A tryptophan on a helix sits amid this site on a RING-type E3 ubiquitin transferase from Euphorbiaceae, with glutamates nearby and a loop of hydrophobic and acidic residues alongside. The binder is a nanobody, numbered sequentially and not by an antibody scheme. Every structure and outcome here is a computed prediction, untested by experiment.

Target: MDILESQSSEHIEEIFLRLPEELAGVYLEEQQKERHQREQTIRNLPPPLDYDTYKTTTSITECAICLDEFGSGDLCRLLPLCKHIYHFECINQWLLEELTCPICRSPIVNP

Starting nanobody: QVQLVESGGGLVQPGRSLRLSCAASGYIIKYFAVAWYRQAPGKQRELVASIRASGRTDYADSVKGRFTISRDNGKNTVYLQMNSLKPEDTAVYYCNVAPKQYWGQGTQVTVSS

Modelled complex:
Amino acid sequence: MDILESQSSEHIEEIFLRLPEELAGVYLEEQQKERHQREQTIRNLPPPLDYDTYKTTTSITECAICLDEFGSGDLCRLLPLCKHIYHFECINQWLLEELTCPICRSPIVNP
Amino acid sequence: QVQLVESGGGLVQPGRSLRLSCAASGYIIKYFAVAWYRQAPGKQRELVASIRASGRTDYADSVKGRFTISRDNGKNTVYLQMNSLKPEDTAVYYCNVAPKQYWGQGTQVTVSS
């Protein structure tokens, strides 16, 4: 039984008029390619560094995602285009959903 | 996809309490600052309370001592405990993850005798 998340037959129009299995397979392959490309973009960013590396060159003292202050030894990521800085784990959670700067909403790399 | 779902609103008499919940999906809430806002009819949305990832909290002056924001990272949920409710607390309450400004549908709180 295809339980497409336990959908009933009255949801056929909400299930986009059901694609043939071949077209559904192509769609899934394109989604996997997009996820791979996003992950590769993240991997190609400059590596994260200790906050102490940045503290004399930035006026930013707190992460805009968690709103907690940066501390000595905190692993941080500086976004290369806009130069905004975040805790590494905080920005990675953000980038899993969109490849933009949380503060300026700009792309993290040139298109 | 990020979703925030508010619940726990209702109609109560002045002086009573309500507890609002904000359940998140898509984000792991422990990394994010979360805030409660409210909007009364014809007024702008205003900040009520916020909680940082560290657990530090801030409150609007109008609710200090009466409201408490808290988080349960295991349930991926943030709460607003509202005590000693007044008619001026009547509003739709929204939770929000600060950097993305995602808004749920809100939960109505009505304080009336």

That tryptophan, target W94, initially meets binder F32 in CDR1 and P99 and K100 in CDR3, while CDR2 lies along target C66, L67 and D68. Each round applies one or more swaps to the running best nanobody.

## Round 1: S54R

In CDR2, S54 hydrogen-bonds to target D68 through both backbone and side chain. With arginine, the predicted effect is strongly negative, and no reliable pose emerges. The starting interface may depend on the serine's bonds.

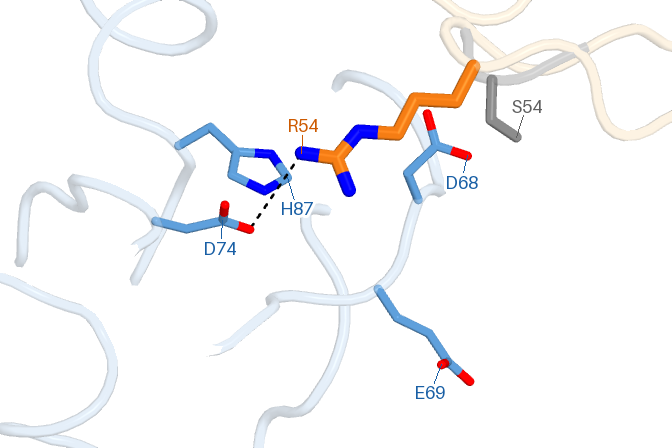
S54R, with the old side chain gray, the new one orange and target D68, E69, D74 and H87 blue. Only one of the repeated predictions is pictured each time, with dashes for its possible hydrogen bonds; the text goes by what most predictions agree on, which may be fewer bonds.

## Round 2: Y31F/S54R/Q101D

Binder Y31 rests against target E89 and Q93, S54 holds target D68, and Q101 grazes target R105. The predicted effect is again strongly negative, with the pose uncertain. S54R could account for this alone, so little is learned about its companions.

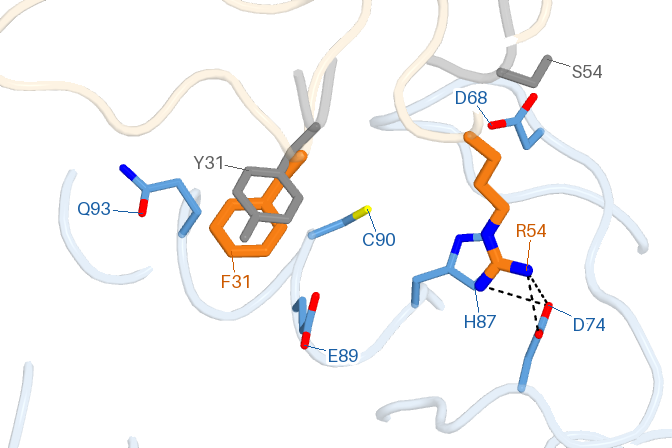
Y31F and S54R near target D68, E89, C90 and Q93.

## Round 3: G26K/K100N/Q101D

G26 in CDR1 and Q101 in CDR3 only brush target E97 and R105, respectively. Binder K100 lies against target W94 and forms a salt bridge with E98. The predicted effect is positive, and all three swaps enter the running best.

K26 now leans on target E97 and D101 forms a salt bridge with target R105, while N100 gives up the lysine's contacts and just reaches R105. Better charge matching is plausible, though no swap is isolated.

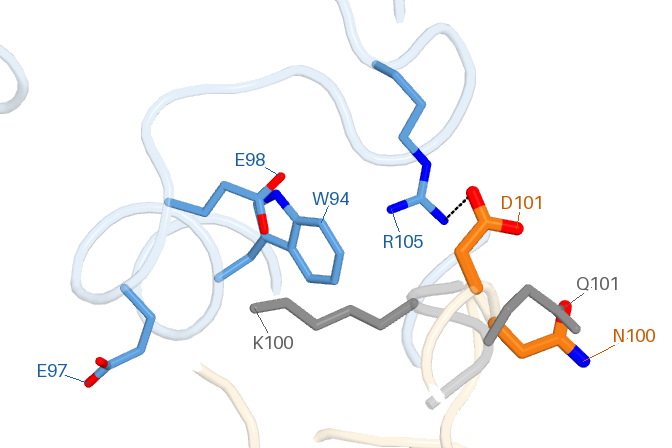
K100N and Q101D with target W94, E97, E98 and R105.

## Round 4: Y31F/S54P

Y31 covers target E89, C90 and Q93, and S54 bonds to target D68. This pair has a strongly negative predicted effect and yields no dependable pose. Proline lacks both the hydroxyl and the backbone NH of serine, which may cost the hold on D68.

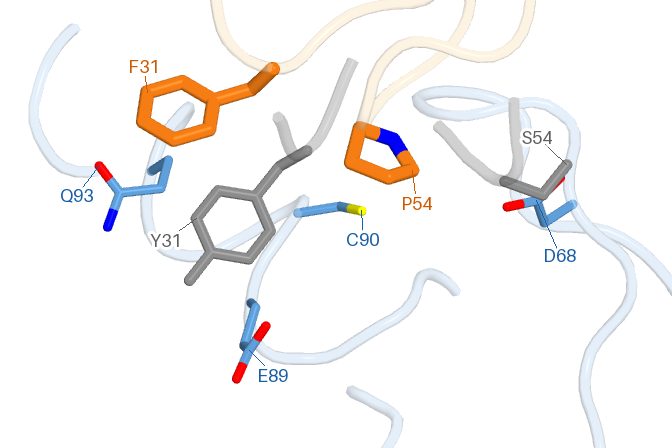
Y31F/S54P with target D68, E89, C90 and Q93.

## Round 5: Y31G/F32Y/A33T

In CDR1, Y31 lies on the target helix and F32 spans target I65 and Q93. A33 makes a backbone hydrogen bond with target I65 and nestles against C66 and L67. The predicted effect is strongly negative, leaving the placement unresolved. Losing one ring while enlarging two neighboring side chains could spoil the fit.

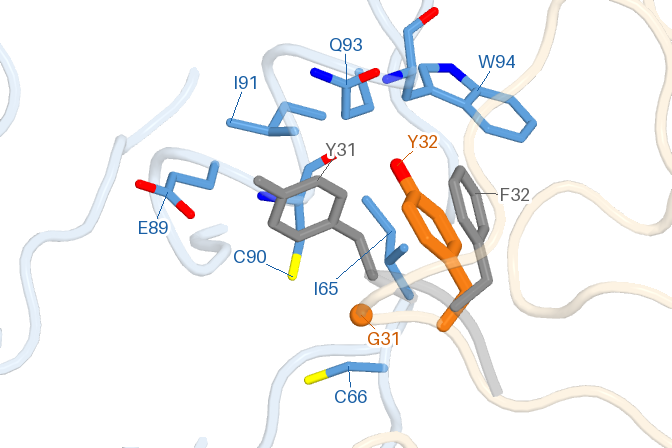
Y31G and F32Y laid onto the earlier pose, near target I65, E89, C90, Q93 and W94.

## Round 6: I28T/R52W

I28 contacts target Q93, while R52 in CDR2 lies along target L67 and hydrogen-bonds to its backbone. A large negative predicted effect follows, without a trustworthy pose. Rigid tryptophan may be unable to reproduce arginine's bond, but its share cannot be separated from that of I28T.

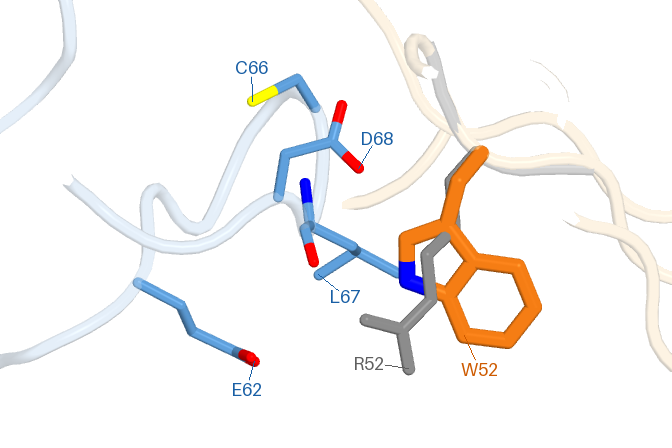
R52W overlaid on the earlier pose, beside target E62, C66, L67 and D68.

## Round 7: Y27L/I28L/R52L

Y27 sits against target Q93, W94 and E97, I28 against target Q93, and R52 against target L67. With leucine at all three, the predicted effect is strongly negative and the pose unsettled. Leucine offers neither an aromatic face nor a side-chain hydrogen bond, and either loss could matter.

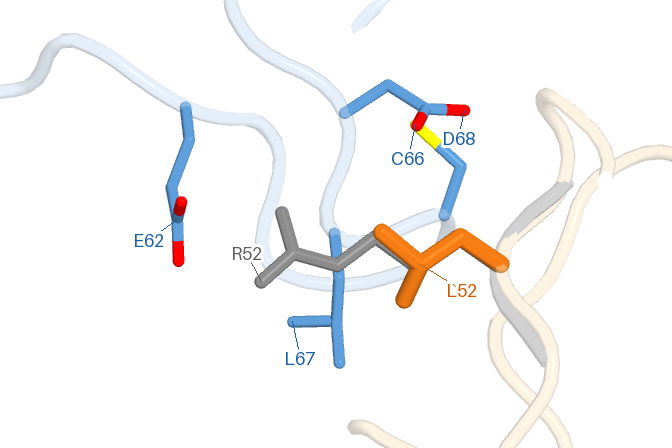
R52L placed on the earlier pose, with target E62, C66, L67 and D68.

## Round 8: Y27H/A98V/P99D

Y27 lies on the target helix. In CDR3, A98 touches target L67, and P99 meets target I65, W94 and P102. The predicted effect is negative by a wide margin, and no clear pose results. Placing a charged aspartate among those nonpolar residues is one likely cost.

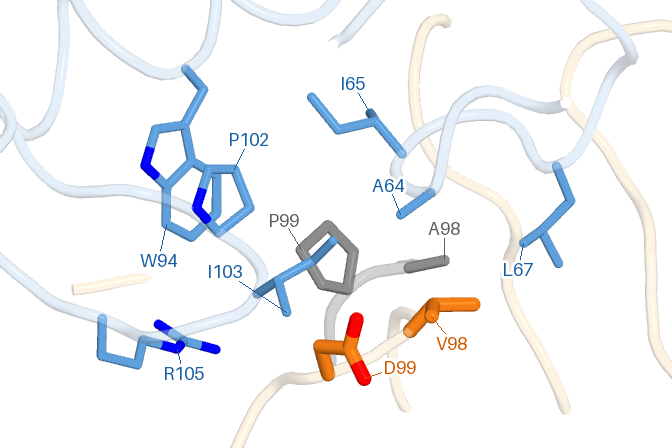
A98V and P99D among target I65, L67, W94, P102 and R105.

## Round 9: Y27F/Y31F/A33L

Both binder tyrosines contact the target helix around Q93, and A33 fits against target C66 and L67. Together the swaps have a strongly negative predicted effect, with no credible placement. Leucine may be too large where the backbones meet, although the lost hydroxyls could contribute.

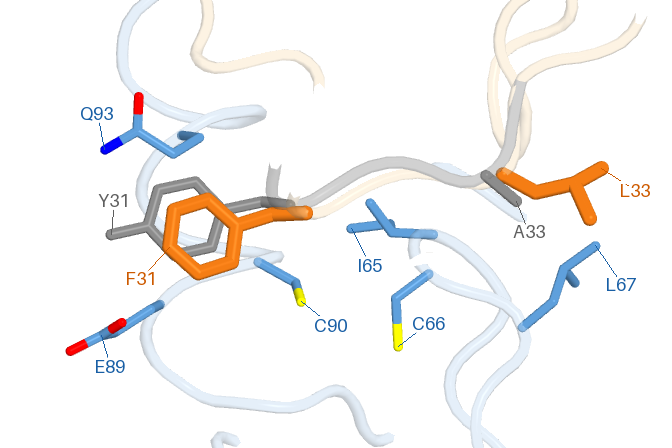
Y31F and A33L superimposed on the earlier pose, near target I65, C66, L67, E89 and Q93.

## Round 10: Y31F/P99V

Y31 touches target E89, C90 and Q93, and P99 touches target I65, W94 and P102. Here the predicted effect is positive, and both swaps are carried forward.

F31 keeps the tyrosine's partners. V99 meets target A64, W94 and P102, and its backbone hydrogen-bonds to R105. Elsewhere, binder Q1 reaches target R105, Y27 bonds to target E98, and F32 regains target W94. Valine may keep the patch nonpolar while relaxing proline's backbone constraint, letting neighboring residues settle.

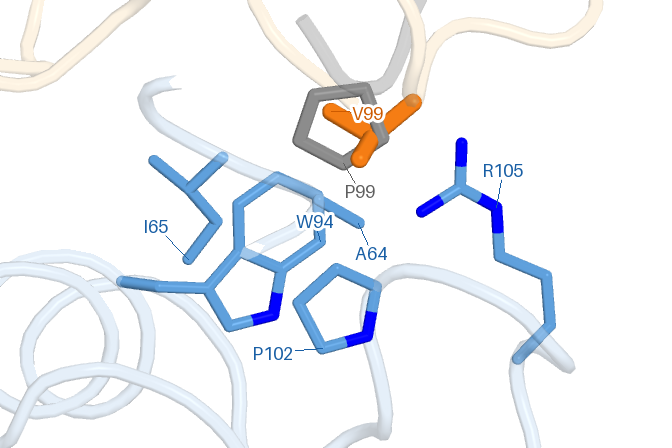
P99V with target A64, I65, W94, P102 and R105.

## Round 11: I28E

By now I28 only skims target Q93. Glutamate has a positive predicted effect and joins the running best. It too hardly reaches Q93, and binder A98 loses contact with target L67, so the contacts do not explain the gain.

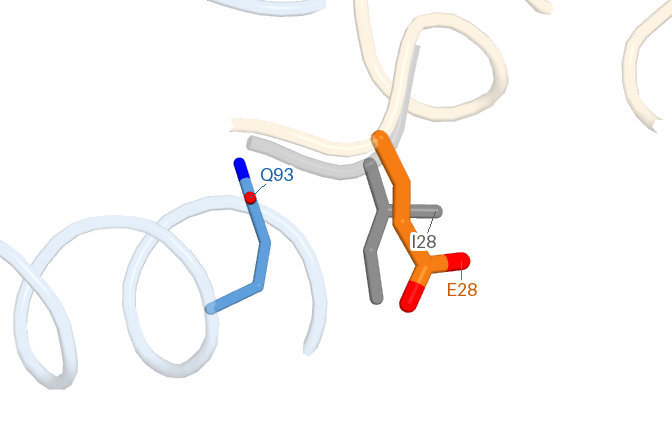
I28E beside target Q93.

## Round 12: S54Y

S54 still bonds to target D68 through backbone and hydroxyl. For tyrosine, the predicted effect is negative. Y54 keeps the backbone bond and rests on D68, but the side-chain bond disappears, as does the backbone bond between binder A53 and target C66. The ring probably nudges CDR2 out of position without supplying a polar replacement.

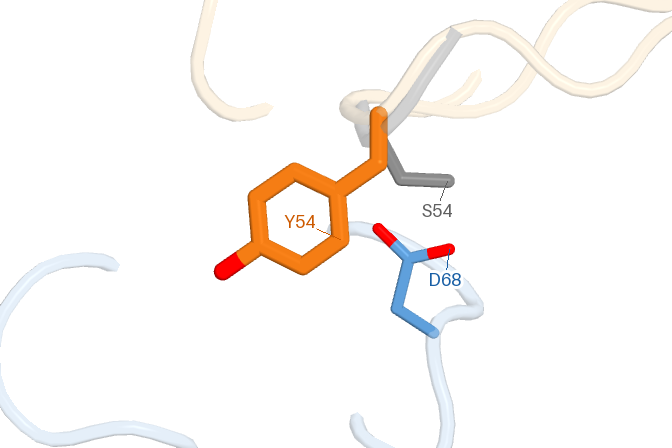
S54Y beside target D68.

## Round 13: F31Y

F31, lying over target E89, C90 and Q93, returns to tyrosine. The predicted effect is about neutral, and the running best keeps phenylalanine. Y31 touches E89 and Q93 but not C90. The hydroxyl seems unimportant, which points to P99V as the likelier source of the gain in round 10.

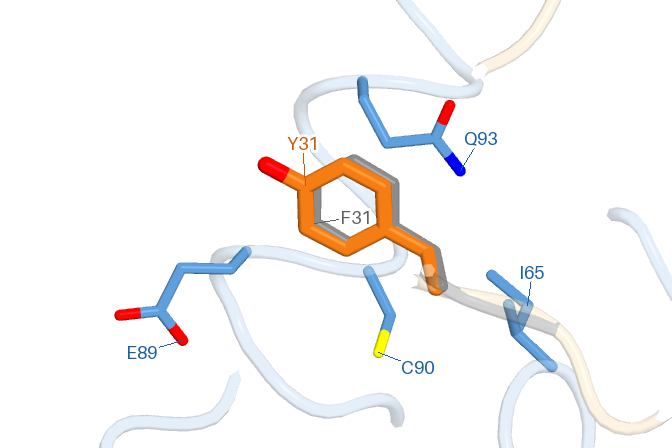
F31Y with target I65, E89, C90 and Q93.

## Round 14: S54R

The serine bonded to target D68 is again swapped for arginine, now in the updated running best. This time the predicted effect is roughly neutral, and serine stays. R54 retains the backbone bond, lies against D68 and forms a salt bridge with it.

That bridge may offset the missing hydroxyl. The contrast with round 1 suggests that arginine is tolerated only once the rest of the interface is better supported.

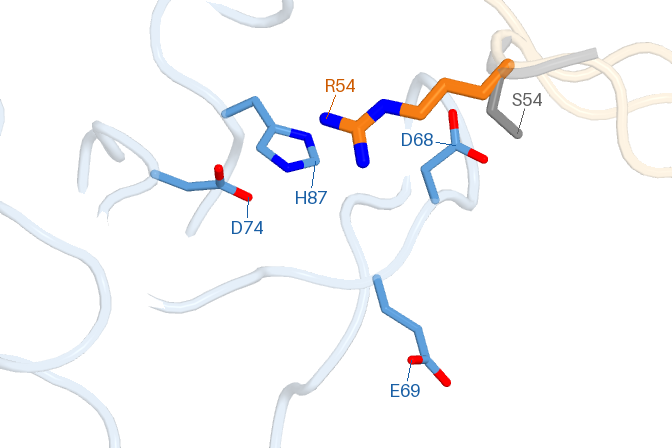
S54R with target D68, E69, D74 and H87.

## Round 15: Y27L/F31L/R52K

Y27 contacts target W94, E97 and E98, hydrogen-bonding to E98. F31 covers target E89, C90 and Q93, and R52 bonds to the backbone of target L67. The predicted effect is strongly negative.

L27 touches only Q93, L31 misses C90, and K52 meets L67 without the bond. Binder Q1 also loses target E98 and R105, though binder A98 regains target L67. Several losses probably add up.

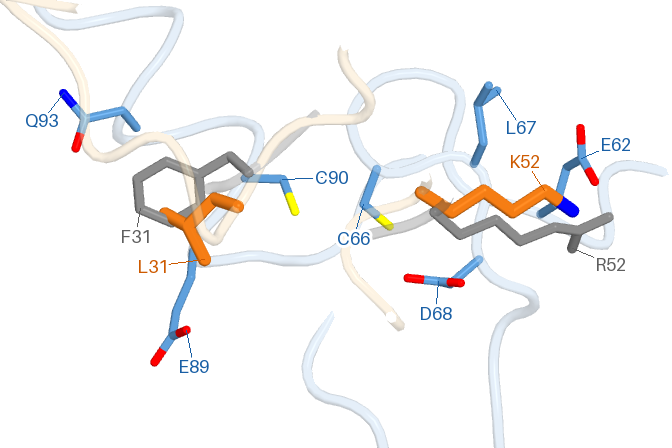
F31L and R52K with target L67, D68, E89, C90 and Q93.

## Round 16: Y27L/N100R

Y27 engages target W94, E97 and E98, whereas N100 scarcely reaches target R105. The pair brings a large negative predicted effect. L27 has no stable contact, and R100 stays marginal. Binder Q1 loses target E98 and R105, and F32 loses target W94, while binder D101 and Y102 pick up R105 and W94, respectively. The missing tyrosine is the likelier cause, but repulsion between the arginines cannot be excluded.

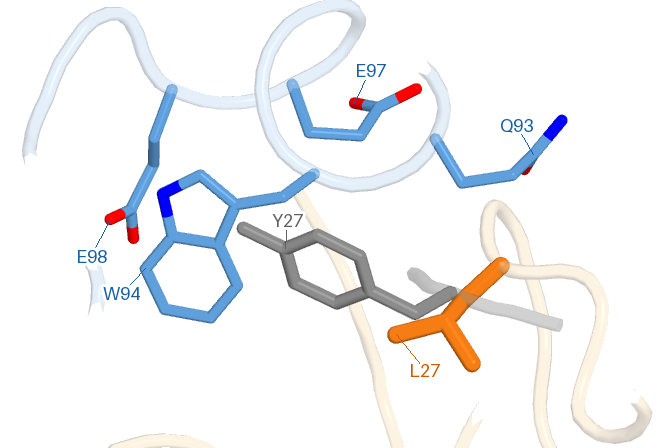
Y27L with target Q93, W94, E97 and E98.

## Round 17: R52I/V99I

R52 bonds to the backbone of target L67, and V99 sits among target A64, I65, W94 and P102. Two isoleucines give a negative predicted effect. I52 touches target L67 and D68 without the bond, I99 loses I65, and binder Q1 no longer rests on target R105. Either the lost bond or a poorer CDR3 fit could be responsible.

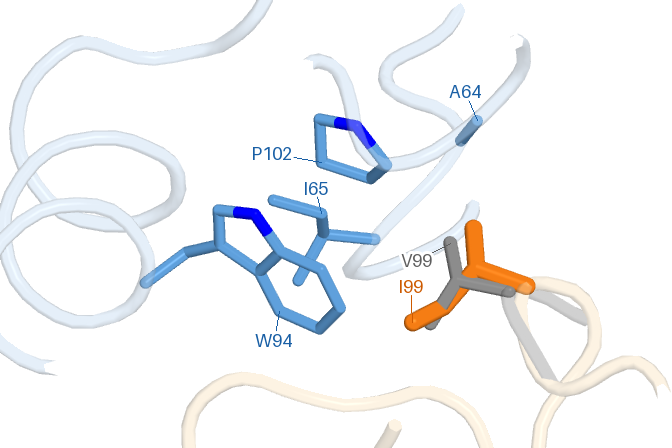
V99I among target A64, I65, W94 and P102.

## Round 18: A33M

A33 tucks against target C66 and L67 and pairs with the backbone of I65. The predicted effect of methionine is strongly negative. M33 keeps I65 and L67 but loses C66. Binder A53 also loses its bond to target C66, F32 leaves target Q93, and V99 leaves target I65. The longer side chain appears to wedge the surfaces apart.

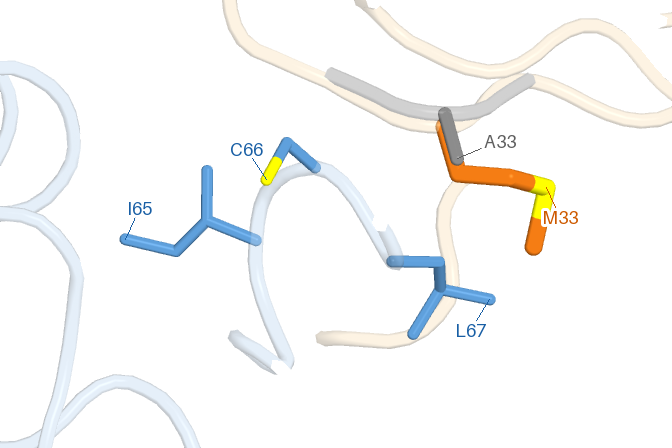
A33M against target I65, C66 and L67.

## Round 19: F32K/A33I

F32 spans target I65, Q93 and W94, next to binder A33 on the target loop. The predicted effect is strongly negative, and no convincing pose remains. Lysine would put charge on a largely nonpolar surface, and isoleucine likely crowds the space that suits alanine.

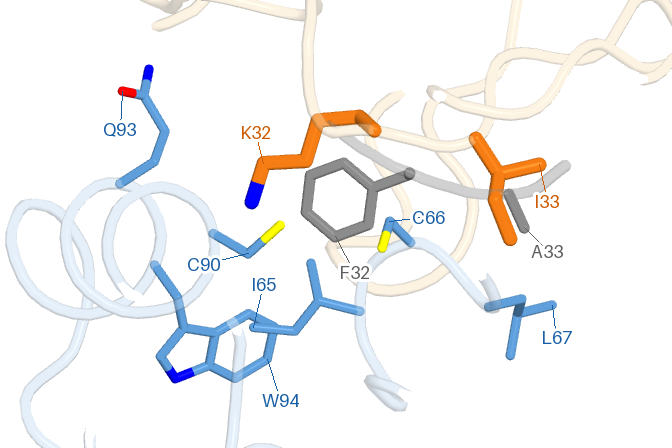
F32K/A33I with target I65, C66, L67, Q93 and W94.

## What the predictions favor

The overall best design carries G26K/I28E/Y31F/P99V/K100N/Q101D. Relative to the start, the predicted effect is strongly positive, and the interface is modelled with confidence.

Final nanobody: QVQLVESGGGLVQPGRSLRLSCAASKYEIKFFAVAWYRQAPGKQRELVASIRASGRTDYADSVKGRFTISRDNGKNTVYLQMNSLKPEDTAVYYCNVAVNDYWGQGTQVTVSS

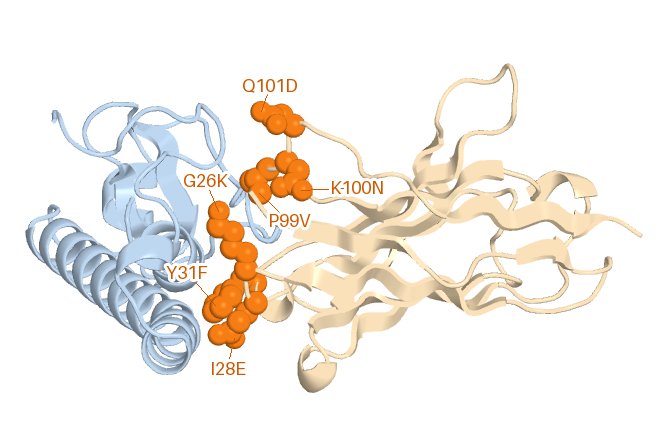
The final complex, with the target pale blue, the binder pale orange and side chains that differ from the start as orange spheres.

Along the target helix, the predictions favor aromatic binder residues: tyrosine at 27 for target W94, E97 and neighboring E98, phenylalanine or tyrosine at 31 over target E89 and Q93, and phenylalanine at 32 between target I65 and W94. A compact nonpolar valine at binder 99 suits the patch around target W94 and P102.

Along the target loop, they favor alanine at binder 33 and intact backbone bonds from binder 33 and 53 to target I65 and C66. Arginine at 52 reaches the backbone of target L67, and serine at 54 holds target D68, with arginine a match there only in the improved design. At the rim, binder Q1 meets target E98 and R105, and K26 complements target E97 and E98. Binder E28 is favored for no evident reason, while K26, N100 and D101 are supported only as a group.

The predictions argue most directly against bulk at binder 33 and tyrosine at 54. On the weaker evidence of combined swaps, they also discourage leucine at 27, removing the ring at 31, charge at 32 or 99, replacing R52, and proline at 54.